Side-chain substitutions in a nanobody against a fish cystatin

The target is a cystatin from Cyprinoidei, the carps and their relatives, and belongs to a family of cysteine protease inhibitors. The site spans a helix, a neighbouring pair of strands and adjoining loops.

Target sequence: MNTEMLKCGEWTPEEPITPEEEDICLKMKSDIEKKAGVTFKAYIPLSFRTQLVSGTNHLVKVYVGVGVCVHAMIYEALPCSGRKMTVTGVQHPKIACEPLIPFGH

Starting nanobody: EVQLVESGGGLVQPGGSLTLSCAASGFISDDYYMAWYRQAPGKKRELVAAILQDGIAIYMDSVKGRFTISRDNAKNSVYLQMNSLRAEDTAVYYCARRRPGSTGRTSWGQGTLVTVSS

Modelled complex:
């Protein structure tokens, strides 16, 4: 049993970005920009939280310049559903020091 | 296609300092940002610091105030000055170069080991 096993429905603590989560942020950049209504010149993924559901919700913090971040919710479907990813929500602007707080209803 | 070579790792006591260097075989000043990641034994590789082409630097909370990232575009090099080192900073440190866009790939170096121990 893993000491860090995530329970279904619980959000992980905020963690520094990993290459895997960074890749997700980069793949979803244009979708995040569309929901935010702006094109980002700076785009550096910083940190993330995940929640195991039927699939995985990724809550990500991305630095977009001048002390501002965007927080985005990305749903990743199960492998059997092709791992389709959808940006389900965006909060922008956010101050870079703001913690990642799950959002949506 | 670009090669990244890290150097400057080693054994250091707690409270000590090291400077890591990353030499790139290609141009690093334009559409790319450069970063340092680290991977402790049994852990995932994680971001430590990043620097944009205009010199703006970003640091993870665990290293703010202790680490400084810098770049020298004329030498195609990136540096990580690590001060006030702690045992938890023990890791293999990787230099990374990223291109924007969905087809961009992160280029990684081979890594340099930093061990912080008495």
């Amino acid at each position: 049993m893993n000491t860090e096993m995530l329970k279904c429905g619980e959000w992980t603590p905020e963690e520094p970005i990993t290459p895997e989560e960074e890749d997700i942020c980069l793949k979803m950049k244009s979708d995040i920009e569309k929901k935010a209504g702006v094109t980002f010149k700076a785009y550096i993924p910083l940190s993330f939280r995940t929640q195991l559901v039927s699939g995985t919700n990724h809550l990500v913090k991305v630095y977009v310049g001048v002390g501002v971040c965007v927080h985005a919710m990305i749903y990743e479907a199960l492998p059997c559903s092709g791992r389709k990813m959808t940006v389900t929500g965006v909060q922008h602007p956010k101050i870079a020091c703001e913690p990642l707080i799950p959002f949506g209803h | 296609e670009v090669q990244l070579v890290e150097s400057g790792g080693g054994l250091v006591q707690p409270g000590g300092s090291l400077t890591l260097s990353c030499a790139a075989s290609g141009f690093i000043s334009d559409d790319y940002y450069m970063a340092w990641y680290r991977q402790a034994p049994g852990k995932k590789r994680e971001l430590v610091a990043a620097i944009l082409q205009d010199g703006i630097a970003i640091y993870m909370d665990s290293v703010k105030g202790r680490f400084t990232i810098s770049r020298d575009n004329a030498k195609n090099s990136v540096y990580l000055q690590m001060n006030s080192l702690r045992a938890e900073d023990t890791a293999v440190y990787y230099c990374a170069r990223r291109r924007p866009g969905s087809t961009g790939r992160t280029s990684w170096g081979q890594g340099t080991l930093v061990t912080v121990s008495s």

Residues are numbered sequentially along each chain, not by an antibody scheme. Every structure and outcome here is computed, and none has been tested experimentally.

At the start, the target's Glu22 takes hydrogen bonds from the binder's Tyr33 and Tyr37 and forms a salt bridge with its Arg98. The binder's Leu52 rests on target Ile44, and its Ile58 on target Leu46 and Tyr63. The nanobody framework covers the target from Pro16 to Pro19.

Suppose the starting design acquires Y33F: which way does binding move? Far downward, the prediction says. This CDR1 ring still lies against target Ile44, but without its hydroxyl it cannot hydrogen bond to target Glu22, and the binder's Tyr37 also leaves target Pro19. Either loss may contribute, though this does not show that the hydrogen bond is indispensable. The start remains the current lead.

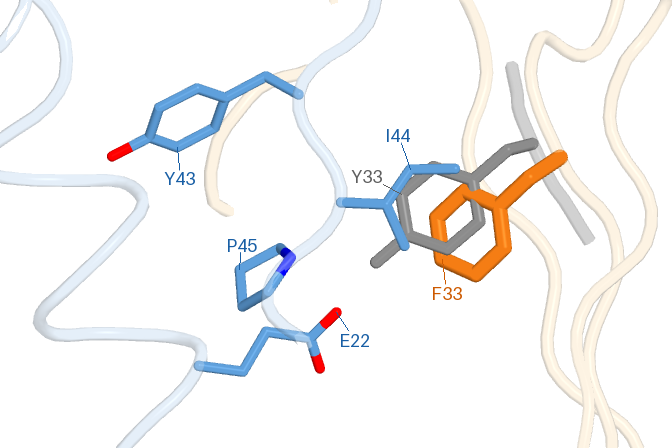
Y33F beside target Glu22, Tyr43, Ile44 and Pro45, with the old side chain gray, the new one orange and target residues blue. Each close-up shows one of several predicted models, with close polar atoms joined by dashes; the text follows the consensus of the predictions, so the two can differ.

Does L52M/I58M leave affinity intact? No, predicted affinity drops sharply. The branched CDR2 side chains that cover target Ile44, Leu46 and Tyr63 become flexible methionines, and no reliable pose emerges. Shape may matter here as well as hydrophobicity, but neither substitution can be blamed alone.

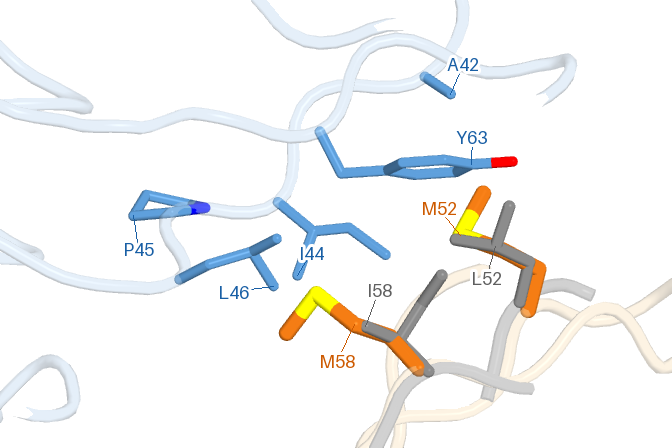
L52M/I58M laid onto the earlier design's pose, near target Ile44, Leu46 and Tyr63.

Is the I56T variant a weaker or stronger partner? Stronger, by the prediction, and it becomes the current lead. Isoleucine and threonine both merely graze target Tyr63 from CDR2. A small polar residue may suit the rim of the interface, but the contacts do not explain the gain.

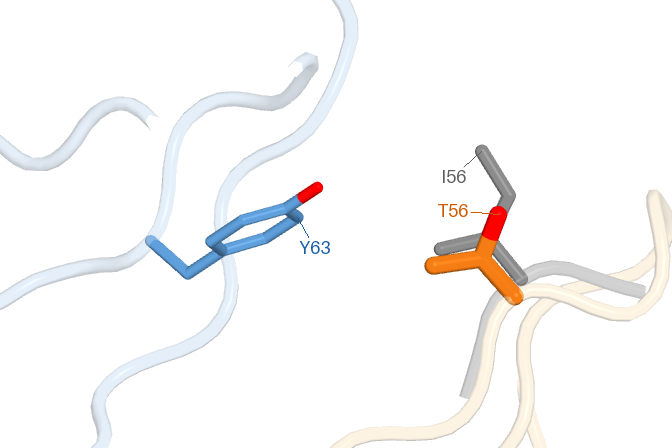
I56T beside target Tyr63.

Should we prioritize I58F/R98Y when choosing binders to make? No, expected binding falls a long way. In the lead, Ile58 sits against target Tyr63, while Arg98 in CDR3 pairs with target Glu22 and leans on target Leu26. The variant cannot be placed with confidence, so added bulk at one position and lost charge at the other are both suspects.

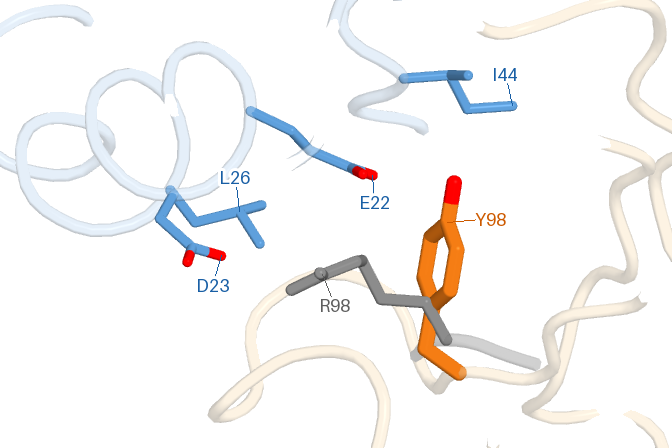
R98Y laid onto the earlier design's pose, near target Glu22, Asp23, Leu26 and Ile44.

If the G101M variant were made, would it lose grip? Yes, its grip is predicted to loosen. Gly101 in CDR3 brushes target Leu26, whereas methionine finds no lasting partner. The loop may be giving up glycine's freedom for nothing in return.

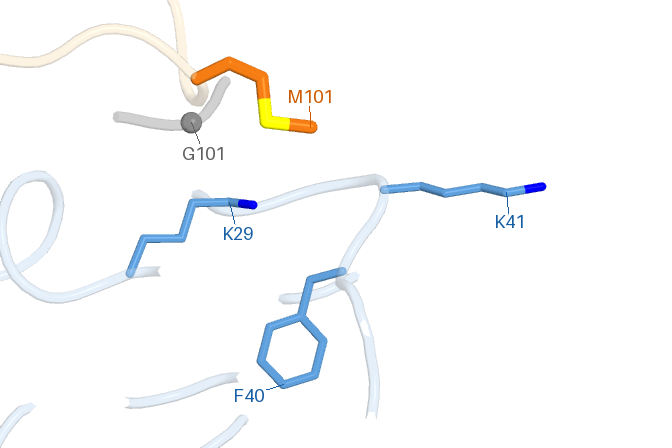
G101M near target Lys29, Phe40 and Lys41.

What consequence does G101L/S102V have? Modelled binding becomes weaker. Both original residues skim target Leu26. Val102 still does, Leu101 just reaches target Lys29 and Phe40, and the binder's Thr103 settles onto Leu26. These contacts do not account for the decline, though losing glycine may again carry a cost.

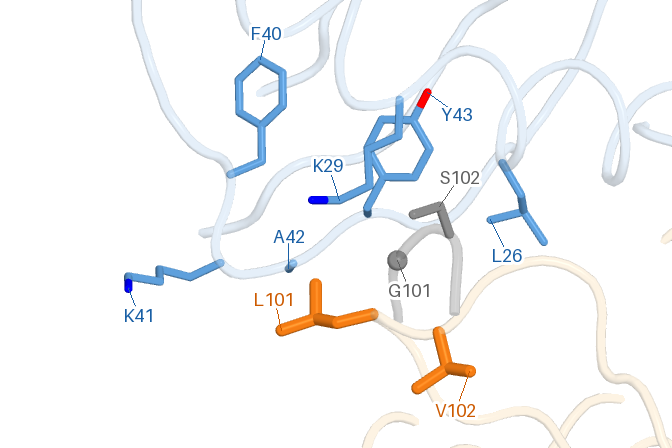
G101L/S102V near target Leu26, Lys29 and Phe40 through Tyr43.

If the current lead acquires L52K/I58M, where does binding go? Steeply downward, in the prediction, and the nanobody takes a different pose. Its Lys52 holds no stable contact, and its residue 58 trades target Tyr63 for target Cys8 and Gly9. A charge plausibly fits poorly by the original hydrophobic patch, but the methionine could also be responsible.

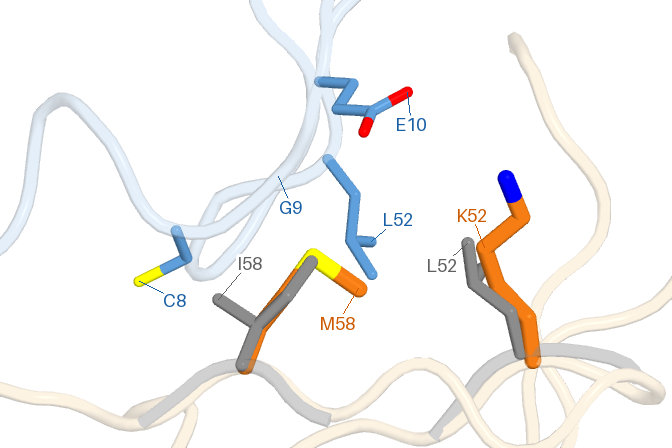
L52K/I58M with the old binder laid onto the new pose, near the target's Cys8, Gly9, Glu10 and Leu52.

Does Y33M/G101T leave affinity intact? Yes, predicted affinity is about the same, and the lead is unchanged. Met33 keeps the contact with target Ile44 but gives up the hydrogen bond to target Glu22, while Thr101 loses glycine's light touch on target Leu26. The binder's Tyr32 now meets Ile44, and its Arg98 exchanges packing against Glu22 for a hydrogen bond to the backbone of target Tyr43. These gains may offset the missing hydroxyl.

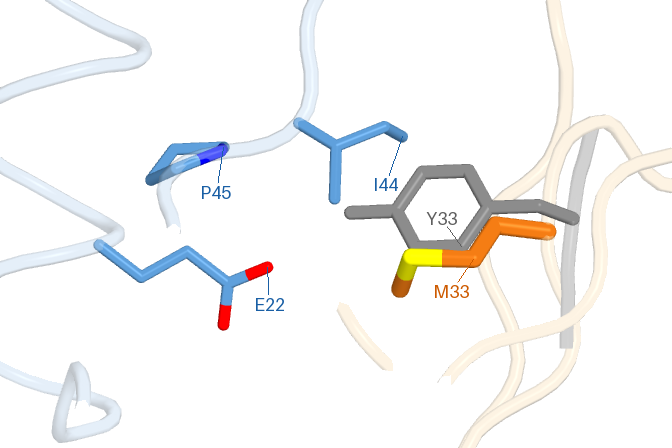
Y33M beside target Glu22, Ile44 and Pro45.

Does R98H make a weaker or stronger partner? A much weaker one, as modelled, with no dependable pose. This round isolates the binder's Arg98, which lies along target Glu22 and Leu26. Histidine is shorter and mostly neutral, so losing the salt bridge to Glu22 is the likely cause.

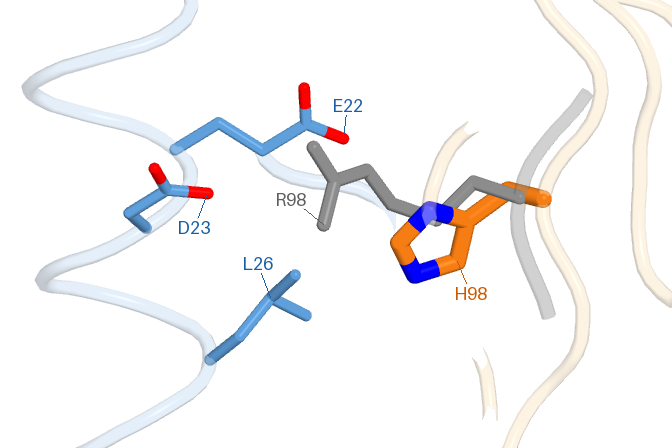
R98H laid onto the earlier design's pose, near target Glu22, Asp23 and Leu26.

Does P100I/T103V deserve priority? Yes, computed binding rises, and the pair joins I56T in the current lead. Neither original CDR3 residue holds a steady contact. Now Ile100 rests on target Ala42, and Val103 lies against target Leu26 and Lys27. Valine has a methyl where threonine has a hydroxyl, which should suit a leucine and the hydrocarbon stem of a lysine. The added nonpolar contact probably helps, although the credit cannot be divided.

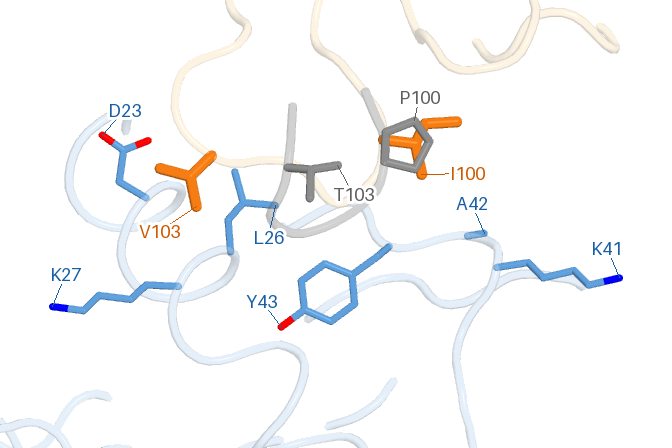
P100I/T103V near target Asp23, Leu26, Lys27 and Lys41 through Tyr43.

Would an L52F variant lose its grip? Yes, the predicted grip loosens greatly. In the lead, Leu52 only brushes target Ile44 and Tyr63, yet with phenylalanine no convincing pose is found. Such light contacts hardly explain so large a loss; perhaps there is no room for a ring.

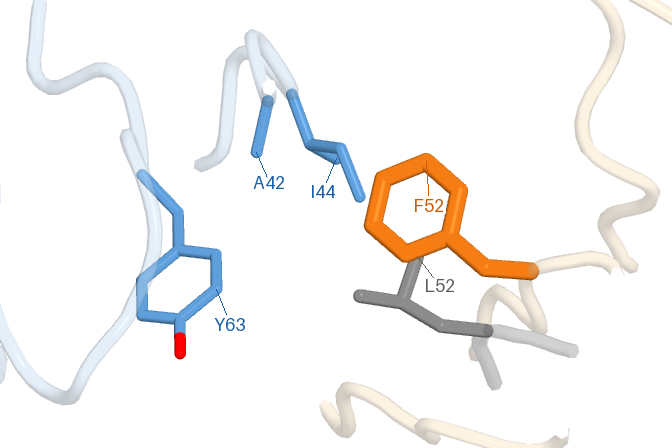
L52F near target Ala42, Ile44 and Tyr63.

What does R98Y/G104N do to binding? It is predicted to become far weaker. Tyr98 still lies against target Glu22, but a hydrogen bond replaces the salt bridge, and the binder's Tyr33 loses its own bond to that glutamate. Asn104 grazes target Leu26 where glycine grazed target Asp23. The binder's Arg105 forms salt bridges with Glu22 and Asp23, and its Tyr37 gains target Ile17. Charge supplied from elsewhere in the loop apparently does not make up the loss.

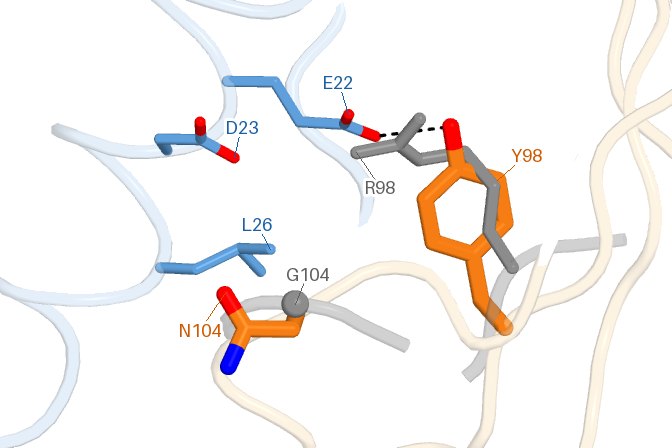
R98Y/G104N near target Glu22, Asp23 and Leu26.

Imagine the lead with L52K/V103I: which direction does binding take? It is expected to fall heavily. The light contact of binder Leu52 with target Ile44 and Tyr63, and the fit of Val103 against target Leu26 and Lys27, give way to an uncertain pose. Both variants with Lys52 fare badly, which casts suspicion on the lysine without clearing the larger isoleucine.

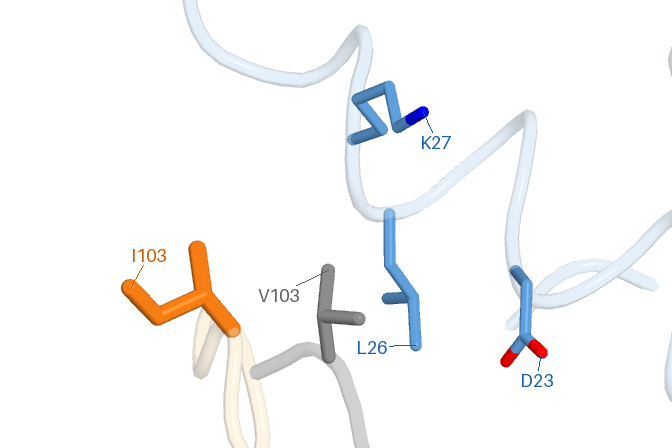
V103I beside target Asp23, Leu26 and Lys27.

Does affinity survive Y33A intact? No, predicted affinity drops. Alanine cannot hydrogen bond to target Glu22 through its side chain and scarcely reaches target Ile44, and the binder's Val103 slips off target Leu26. The binder gains a backbone hydrogen bond from Gly101 to target Lys29 and a contact from Tyr37 to target Ile17, which may cushion the fall.

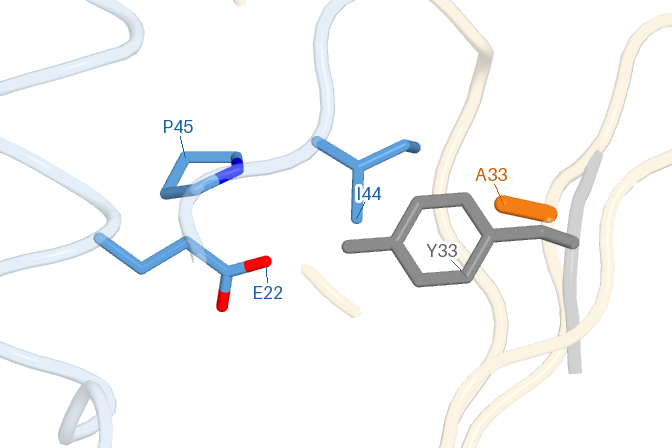
Y33A beside target Glu22, Ile44 and Pro45.

Is Y33V/L52Y a weaker or stronger partner? Far weaker, the calculation suggests, and it cannot be positioned reliably. Valine lacks the hydroxyl that Tyr33 offers target Glu22, while tyrosine puts a ring where leucine skimmed target Ile44 and Tyr63. Given the single substitutions at these positions, both could contribute.

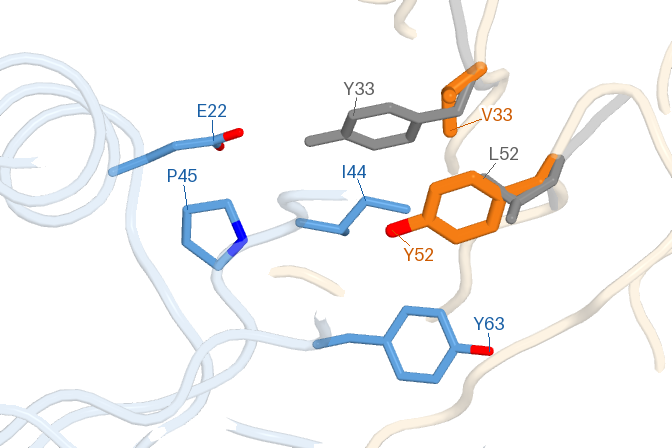
Y33V/L52Y laid onto the earlier design's pose, near target Glu22, Ile44, Pro45 and Tyr63.

Should I58V/R98G move up the queue? No, modelled binding falls sharply. Val58 keeps isoleucine's contacts with target Leu46 and Tyr63, but Gly98 loses the salt bridge and hardly meets target Glu22. The binder's Ile100 and Val103 also leave target Ala42 and Leu26. New contacts from its Tyr33, Tyr37 and Ala50 to target Pro45, Ile17 and Ile44, respectively, do not compensate. The missing arginine seems the likelier cause.

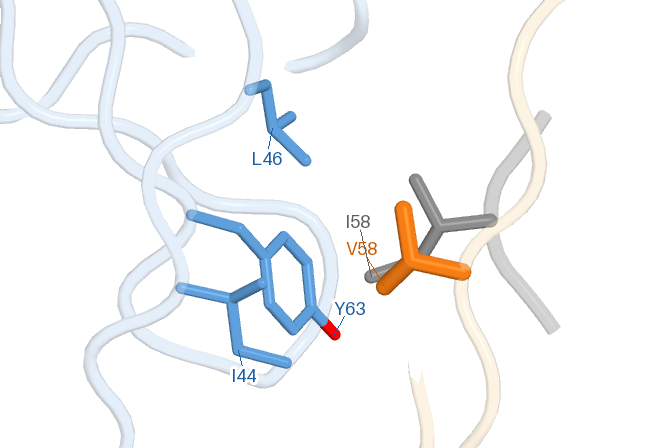
I58V near target Ile44, Leu46 and Tyr63.

Would R98F/V103T cost the binder its grip? Yes, it is predicted to hold far more loosely, with no trustworthy pose. Phenylalanine cannot form arginine's salt bridge with target Glu22, and threonine returns a hydroxyl to the position facing target Leu26 and Lys27. Their effects are not separated, but every variant lacking Arg98 does very poorly.

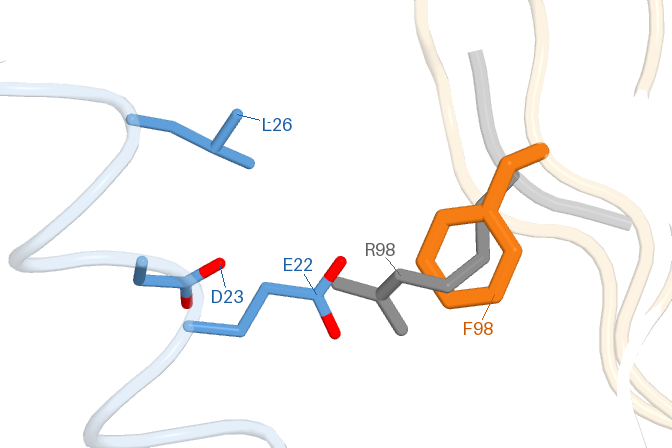
R98F laid onto the earlier design's pose, near target Glu22, Asp23 and Leu26.

The best design overall carries I56T/P100I/T103V. It is predicted to bind far better than the start, and its interface is modelled with confidence.

Final sequence: EVQLVESGGGLVQPGGSLTLSCAASGFISDDYYMAWYRQAPGKKRELVAAILQDGTAIYMDSVKGRFTISRDNAKNSVYLQMNSLRAEDTAVYYCARRRIGSVGRTSWGQGTLVTVSS

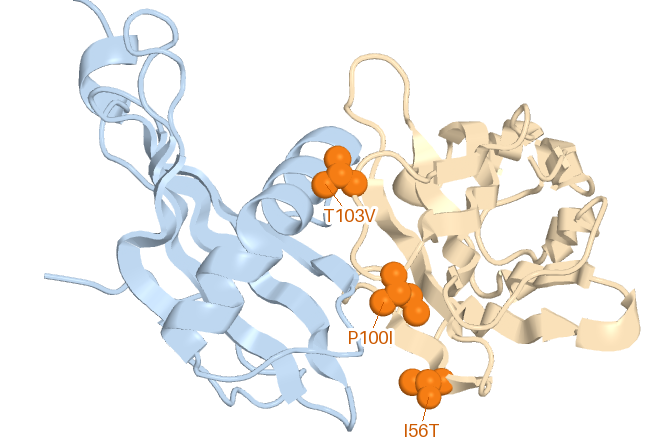
The whole final complex, with the target pale blue, the binder pale orange and the side chains that differ from the start as orange spheres.

What, then, does this target want? The predictions favor a long, positive side chain at binder position 98, where arginine pairs with target Glu22, supported by hydrogen bonds from the binder's Tyr33 and Tyr37. At position 33, phenylalanine and alanine lose ground, while methionine is tolerated in the company of G101T.

Around that polar centre, the predictions favor branched aliphatic residues: Ile58 on target Leu46 and Tyr63, Leu52 near target Ile44, and the pair Ile100 and Val103 on target Ala42, Leu26 and Lys27. Threonine is preferred to isoleucine at binder position 56. The framework, never varied here, supplies the rest. Its Leu47 bonds backbone to backbone with target Ile17, its Glu46 and Met60 cover target Pro16, and its Tyr37, Arg45 and Trp108 surround target Pro19.

On the binder, the predictions argue against replacing Arg98, putting a ring at position 52 or placing a large hydrophobic residue at 101. Lysine at 52 and replacements of Ile58 also look unfavorable, though they appear only alongside other substitutions.